The binder covered a stretch of β-strands on the preprotein translocase subunit SecB from Sphaerisporangium, along with part of a neighbouring helix. Small alanine and serine residues made up much of this surface, with tyrosine, lysine and aspartate side chains alongside.

Target sequence: MTTGKEPPGAVDALVERISDRVELQDITPVAFSAERLKPGDGVELKMALASAAATADGSLSYKFDLTGRVLDGDDESIVTFSVSMVVTYVPRDPDHEALTEDTSALKVFGEQVAWVEVYPYLREAVQAVLGRLRIHAFQLPMLRPASGLEADVTG

Starting nanobody (VHH): QVQLVESGGGLVQAGGSLRLSCAVSGRNFSDYNYGWFRQAPGKEREFVAGIESSGGSTYVADSAKGRFTISRDNAKNSVYLQMDSLKPEDTALYYCAASKWWPLGGYFNGGYFDYWGQGTQVTVSS

Backbone model:
Amino acid sequence: MTTGKEPPGAVDALVERISDRVELQDITPVAFSAERLKPGDGVELKMALASAAATADGSLSYKFDLTGRVLDGDDESIVTFSVSMVVTYVPRDPDHEALTEDTSALKVFGEQVAWVEVYPYLREAVQAVLGRLRIHAFQLPMLRPASGLEADVTG
Amino acid sequence: QVQLVESGGGLVQAGGSLRLSCAVSGRNFSDYNYGWFRQAPGKEREFVAGIESSGGSTYVADSAKGRFTISRDNAKNSVYLQMDSLKPEDTALYYCAASKWWPLGGYFNGGYFDYWGQGTQVTVSS
């Protein structure tokens, strides 16, 4: 019936409040691994995302762990791989005012800001680790909100 | 860094209760998330309950929901697992674990925990 503009809502205000208090310091690679289990180039890529947040001394960090399998035409894994990265935000104000946001606010900021910032780095890293095993046919899909990544990528 | 020592395990009849304790040594007890995990013989280790550092929100696995309660006492640097209405299926070695990370998806993955205790045995007789 009615088509109103989506209001900026509590989510937008919450993201802005955190963004006003912190700034991006670094996107840090933590771990990369890939293992070839048997020969072949693969026909399908399956991936899963796990993510977590941490706070310490006013800093806010998000860890993203992307794991995946390259499958052959018989649905058997020929390669497994993982990529882990941490996005770190530090306080804009050196006064050491504590960040008092609750866990749900920090999760929303992670999904709407940190995930967007890390995604190009994850895409490059997946291409790099698979490229070391001479697998070149796969790319991460278009960016989507980080709410649990279950994606098949067919090359 | 952080050291964890579990206690309070033992033998109990089905329907009974136990309270596990995890004494945490090291700095910044209140900055960590804590979890209880368990491993029965021949099975993979599984999450039981977790408690976040900020706000103190708790999570309990479906197998333990309504029966187990996790809590923390920042003044005593301790984490507790109250286990009520115990079943023989609860028999396992119970581990306390600590991490600066907490999962965004609302589940606790053992891979996010950096520090582990040696475990305390819980045995529930029929």

All structures and binding effects described here were computed, and none was measured. Numbering runs sequentially along each chain and follows no antibody scheme.

At the start, the binder's CDR3 loop met the target through Trp101, Trp102, Leu104 and Tyr112, while Glu52 and Ser54 of CDR2 hydrogen-bonded to target Thr103. Each trial made replacements in CDR3 of the reference, meaning the best design up to that point, and was judged against it.

## Trial 1: positions 104 and 112

The pair p.Leu104Gly and p.Tyr112Asp was evaluated for its effect on binding, and the prediction was unfavorable. Binder Leu104 had rested against target Ser51, Ala52, Tyr62 and Lys107, while Tyr112 had covered target Ala50 to Ala52, Lys63 and Asp65. The variant could not be placed reliably. Losing either large side chain might have been responsible.

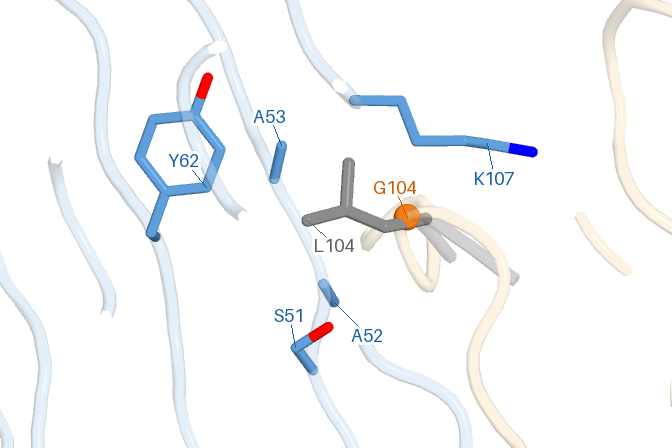
Close-up of p.Leu104Gly, with the old side chain gray, the new residue orange, and target residues including Ser51, Tyr62 and Lys107 blue. Each close-up shows one of several predicted models, with close polar atoms joined by dashes; the text goes by what most predictions agree on, which may be fewer bonds.

## Trial 2: positions 102 and 104

Combining p.Trp102Asn with p.Leu104Ala gave a worse predicted binder. Binder Trp102 had leaned on Thr103 and Leu106 of the target helix, and Leu104 had bridged strands and helix. No trustworthy complex emerged, perhaps because too much nonpolar surface had gone.

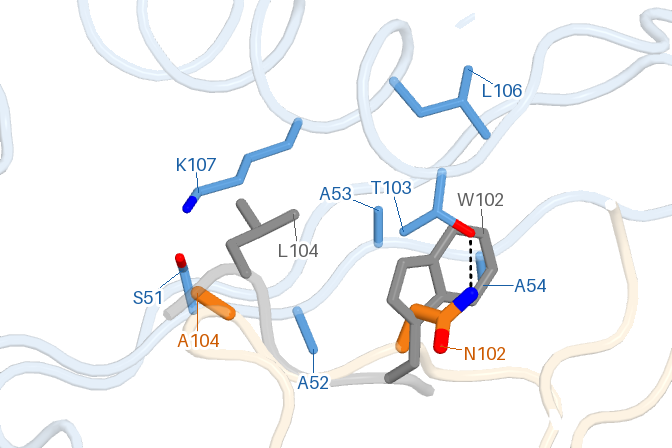
p.Trp102Asn and p.Leu104Ala beside target Ala53, Thr103, Leu106 and Lys107.

## Trial 3: position 101

For p.Trp101Ile, the computed consequence for complex formation was a loss. The binder's tryptophan had spread across target Ala52 to Ala54, Ser61 to Lys63, and Val86. The variant's placement was uncertain, but isoleucine was probably too small to span that patch as a flat indole ring had.

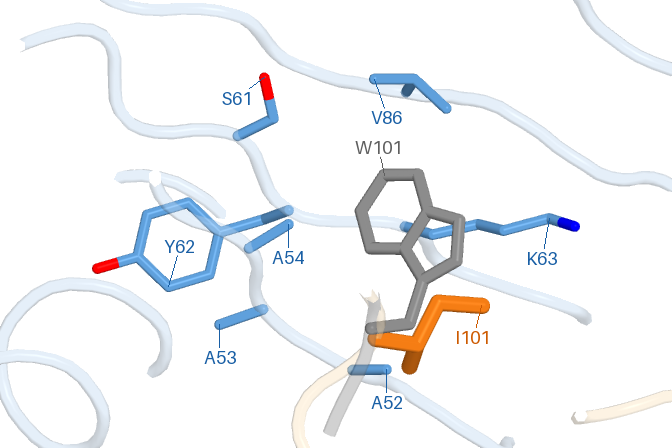
p.Trp101Ile laid onto the earlier design's pose, with target Ala52, Tyr62, Lys63 and Val86.

## Trial 4: positions 102 and 104

When p.Trp102Phe and p.Leu104Gly were assessed together, the predicted effect was unfavorable. Binder position 102 stayed aromatic, but glycine left nothing to reach target Tyr62 and Lys107, and no dependable arrangement was found. Suspicion again fell on the missing leucine, although its removal had not been tested alone.

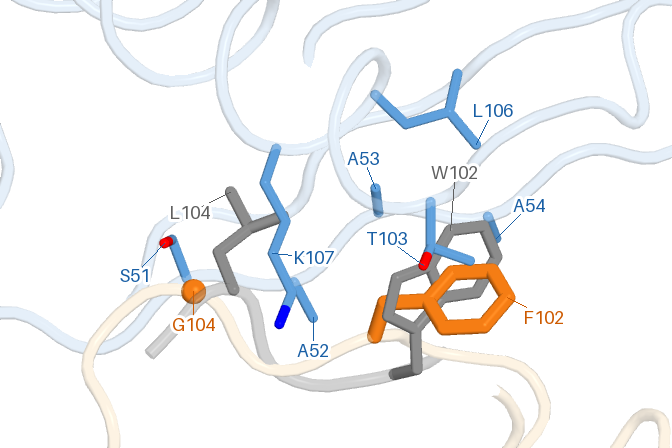
p.Trp102Phe and p.Leu104Gly near target Ser51, Thr103, Leu106 and Lys107.

## Trial 5: positions 104 and 107

Together, p.Leu104Trp and p.Tyr107Phe made a binder expected to be weaker. Binder Tyr107 had only grazed target Ala50, so the well-packed leucine seemed the likelier source of trouble. The new contacts could not be read with confidence.

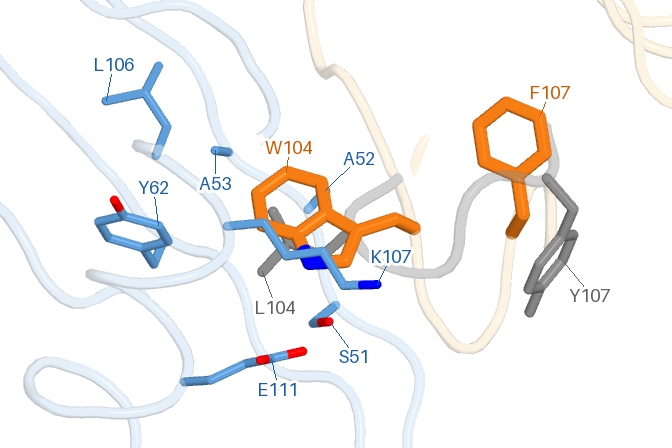
p.Leu104Trp and p.Tyr107Phe with target Ser51, Tyr62 and Lys107.

## Trial 6: positions 103 and 107

The modelled consequence of p.Pro103Asn with p.Tyr107Trp was a loss of binding. Both original residues had made only glancing contact with target Ala50 to Ala52, and the variant had no reliable placement. The contacts did not explain this result.

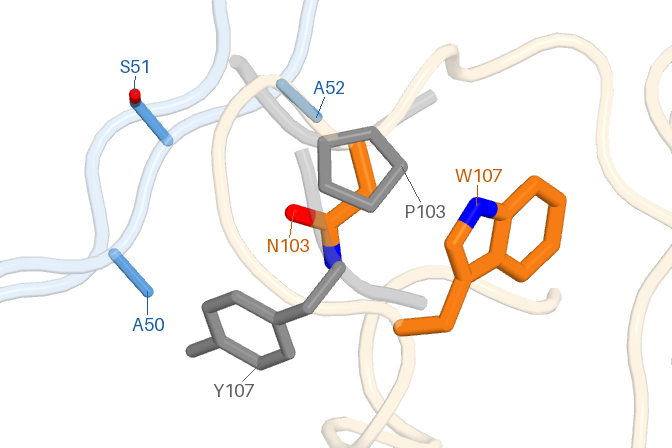
p.Pro103Asn and p.Tyr107Trp beside target Ala50, Ser51 and Ala52.

## Trial 7: position 104

On its own, p.Leu104Trp received an unfavorable binding prediction. Leucine had fitted against target Tyr62 and Lys107 while its backbone bonded to that of target Ser51. Tryptophan yielded no convincing complex, suggesting that this space did not suit a bulky, rigid ring. The starting design remained the reference.

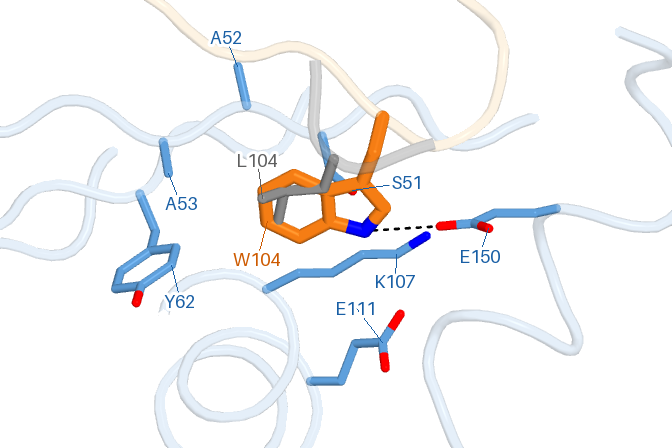
p.Leu104Trp among target Ser51, Ala52, Tyr62 and Lys107.

## Trial 8: positions 102 and 111

Pairing p.Trp102Arg with p.Gly111Ser gave a better predicted binder. Binder Arg102 kept the backbone hydrogen bond to target Ala53 but gave up the packing against the helix, so a ring was evidently dispensable there. Neither glycine nor serine at binder position 111 touched the target steadily. The contacts left the gain unexplained, and both replacements entered the reference.

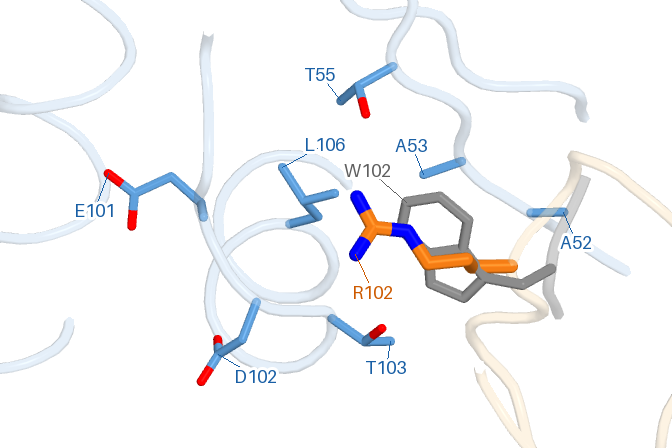
p.Trp102Arg near target Ala53, Glu101, Asp102, Thr103 and Leu106.

## Trial 9: positions 102 and 112

For p.Arg102Pro with p.Tyr112Asn, the computed consequence was a large loss. The variant could not be positioned with confidence. Proline lacks an amide hydrogen and may have disrupted backbone pairing with target Ala53, while asparagine offered no ring to lay over target Ala52 and Lys63. Either could have done the damage.

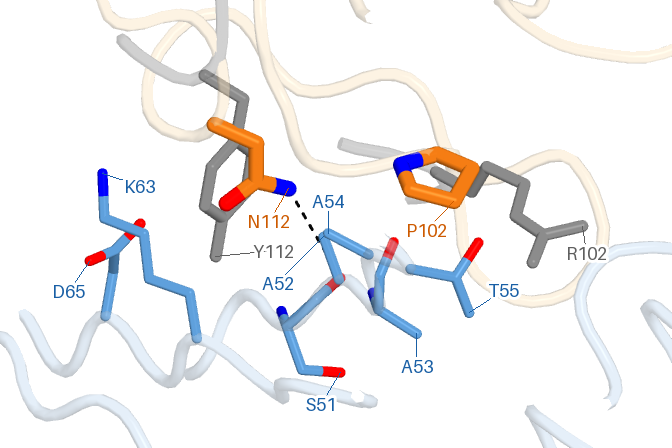
p.Arg102Pro and p.Tyr112Asn with target Ala52, Ala53, Lys63 and Asp65.

## Trial 10: position 105

The replacement p.Gly105Ser was evaluated, and its predicted effect was about neutral. Glycine had brushed target Ser51 and Glu150, whereas serine hydrogen-bonded to Ser51, including backbone to backbone. Such bonds may only have repaid the cost of displacing water. The reference was unchanged.

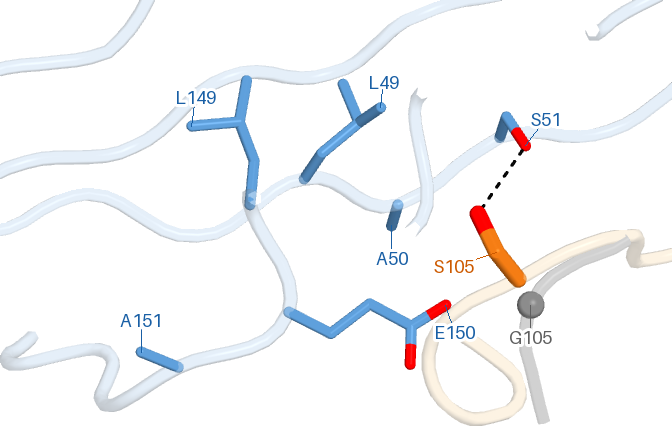
p.Gly105Ser beside target Ala50, Ser51 and Glu150.

## Trial 11: positions 105 and 109

Combining p.Gly105Ser with p.Asn109Arg produced a binder expected to be stronger. Binder Arg109 settled against target Ala50, which asparagine had scarcely reached, while Ser105 made only light contact. Elsewhere, binder Ser111 gained a backbone hydrogen bond to target Lys63, and Tyr112 lost its hold on target Ala50 and its packing against Asp65. Since the serine alone had been neutral, arginine probably drove the gain. Both were carried forward.

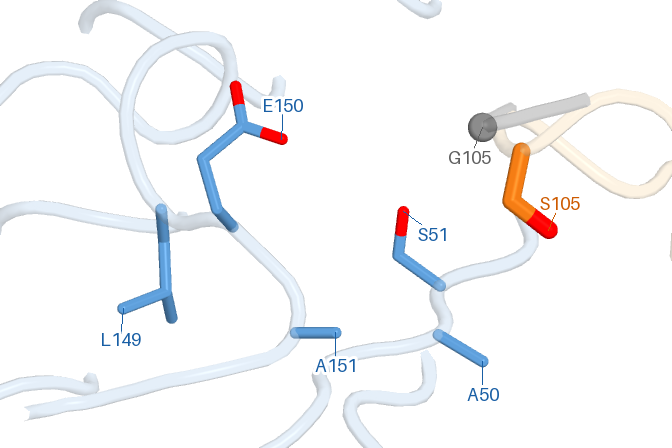
p.Gly105Ser with target Ala50, Ser51, Leu149 and Glu150.

## Trial 12: positions 107 and 112

The modelled consequence of p.Tyr107Glu with p.Tyr112Phe was a gain in binding. Binder Phe112 gave up tyrosine's hydrogen bond to the target Ser51 backbone but packed more widely, adding target Ala50, Ser51 and Asp65 to Ala52 and Lys63. Binder Arg109 and Ser111 also gained hydrogen bonds to target Asp65, while position 107 still only skimmed Ala50. A better-seated ring was a plausible cause, though it was not isolated. Both replacements joined the reference.

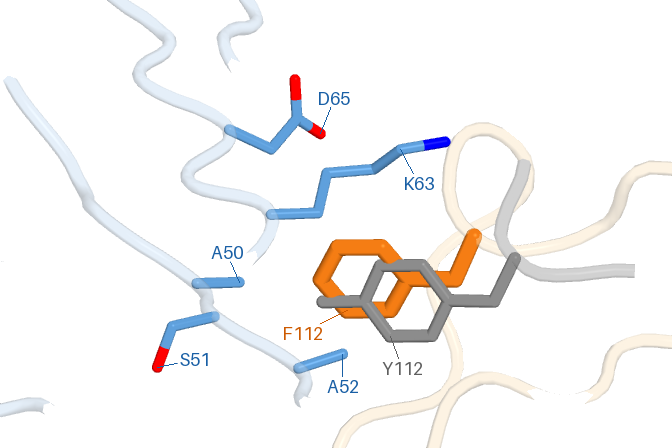
p.Tyr112Phe with target Ala50, Ser51, Ala52, Lys63 and Asp65.

## Trial 13: position 109

When p.Arg109Thr was assessed, the binding prediction was unfavorable. Arginine had lain against target Ala50 and Asp65 and bonded to the Asp65 backbone. Threonine hardly touched either, presumably for lack of reach, much like the earlier asparagine. New hydrogen bonds between binder Ser105 and target Ser51 did not compensate, and arginine stayed.

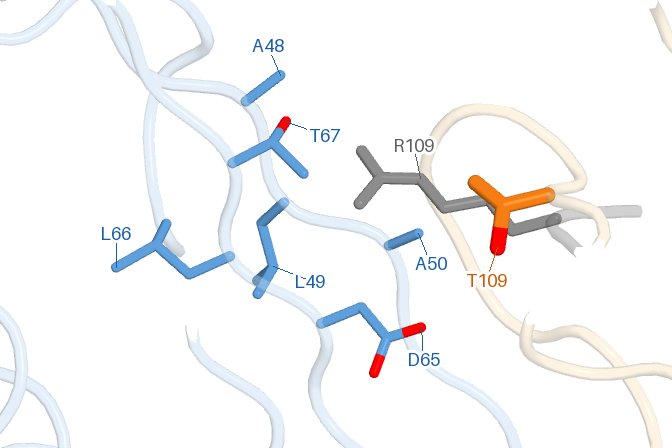
p.Arg109Thr near target Ala48, Leu49, Ala50 and Asp65.

## Trial 14: positions 105 and 112

Together, p.Ser105Gly and p.Phe112Ile gave a far worse predicted binder. Of the patch that phenylalanine had covered, isoleucine retained only target Ala52, and binder Arg109 lost its bond to the target Asp65 backbone. Binder position 105 grazed target Ser51 either way and had mattered little in trial 10, which pointed to the missing ring.

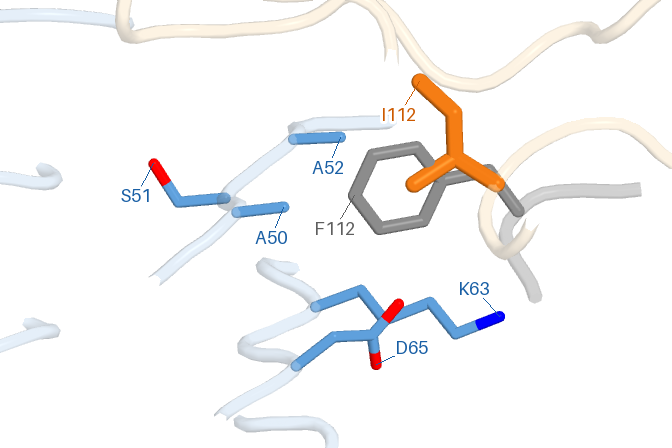
p.Phe112Ile beside target Ala50, Ala52, Lys63 and Asp65.

## Trial 15: position 111

For p.Ser111Pro, the computed consequence for complex formation was a gain. Proline kept the backbone hydrogen bond to target Lys63 and traded serine's bond to target Asp65 for packing. Its ring may also have steadied the loop. Binder Arg109 gained a bond to the target Ala48 backbone, although binder framework residue Glu44 came close to the like-charged target Glu35. The replacement was kept.

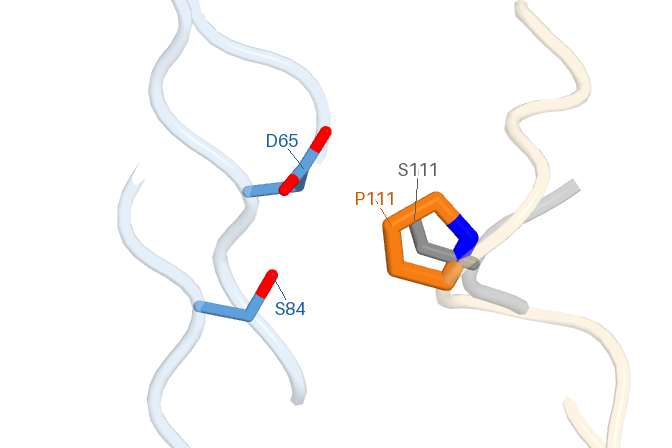
p.Ser111Pro with target Asp65 and Ser84.

## The resulting design

The design from trial 15 was the best overall and was predicted to bind far better than the start, with a confidently modelled interface. It carried p.Trp102Arg, p.Gly105Ser, p.Tyr107Glu, p.Asn109Arg, p.Gly111Pro and p.Tyr112Phe.

Final sequence: QVQLVESGGGLVQAGGSLRLSCAVSGRNFSDYNYGWFRQAPGKEREFVAGIESSGGSTYVADSAKGRFTISRDNAKNSVYLQMDSLKPEDTALYYCAASKWRPLSGEFRGPFFDYWGQGTQVTVSS

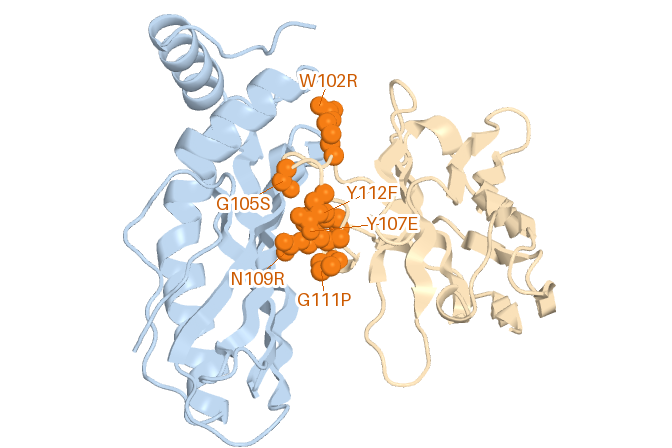
The whole final complex, with the target pale blue, the binder pale orange, and side chains that differ from the start as orange spheres.

## What the predictions favored

The predictions favored a CDR3 whose backbone, at positions 102 and 104, paired with target Ala53 and Ser51. Around that pairing they favored broad aromatic rings, Trp101 and Phe112, over the alanine-rich strand and target Lys63, and a medium-sized aliphatic Leu104 between strands and helix. A long Arg109 reached target Ala48 to Ala50 and, in the final model, formed a salt bridge with Asp65, against which binder Pro111 also packed. Arginine was accepted at binder position 102, while 105 and 107 showed no clear side-chain requirement.

The changes to avoid were isoleucine in place of either aromatic ring, tryptophan at 104 and a short side chain at 109. Small residues at 104, proline at 102 and small polar residues at 112 also fared poorly, though only in paired replacements. An added hydrogen bond did not by itself ensure better predicted binding.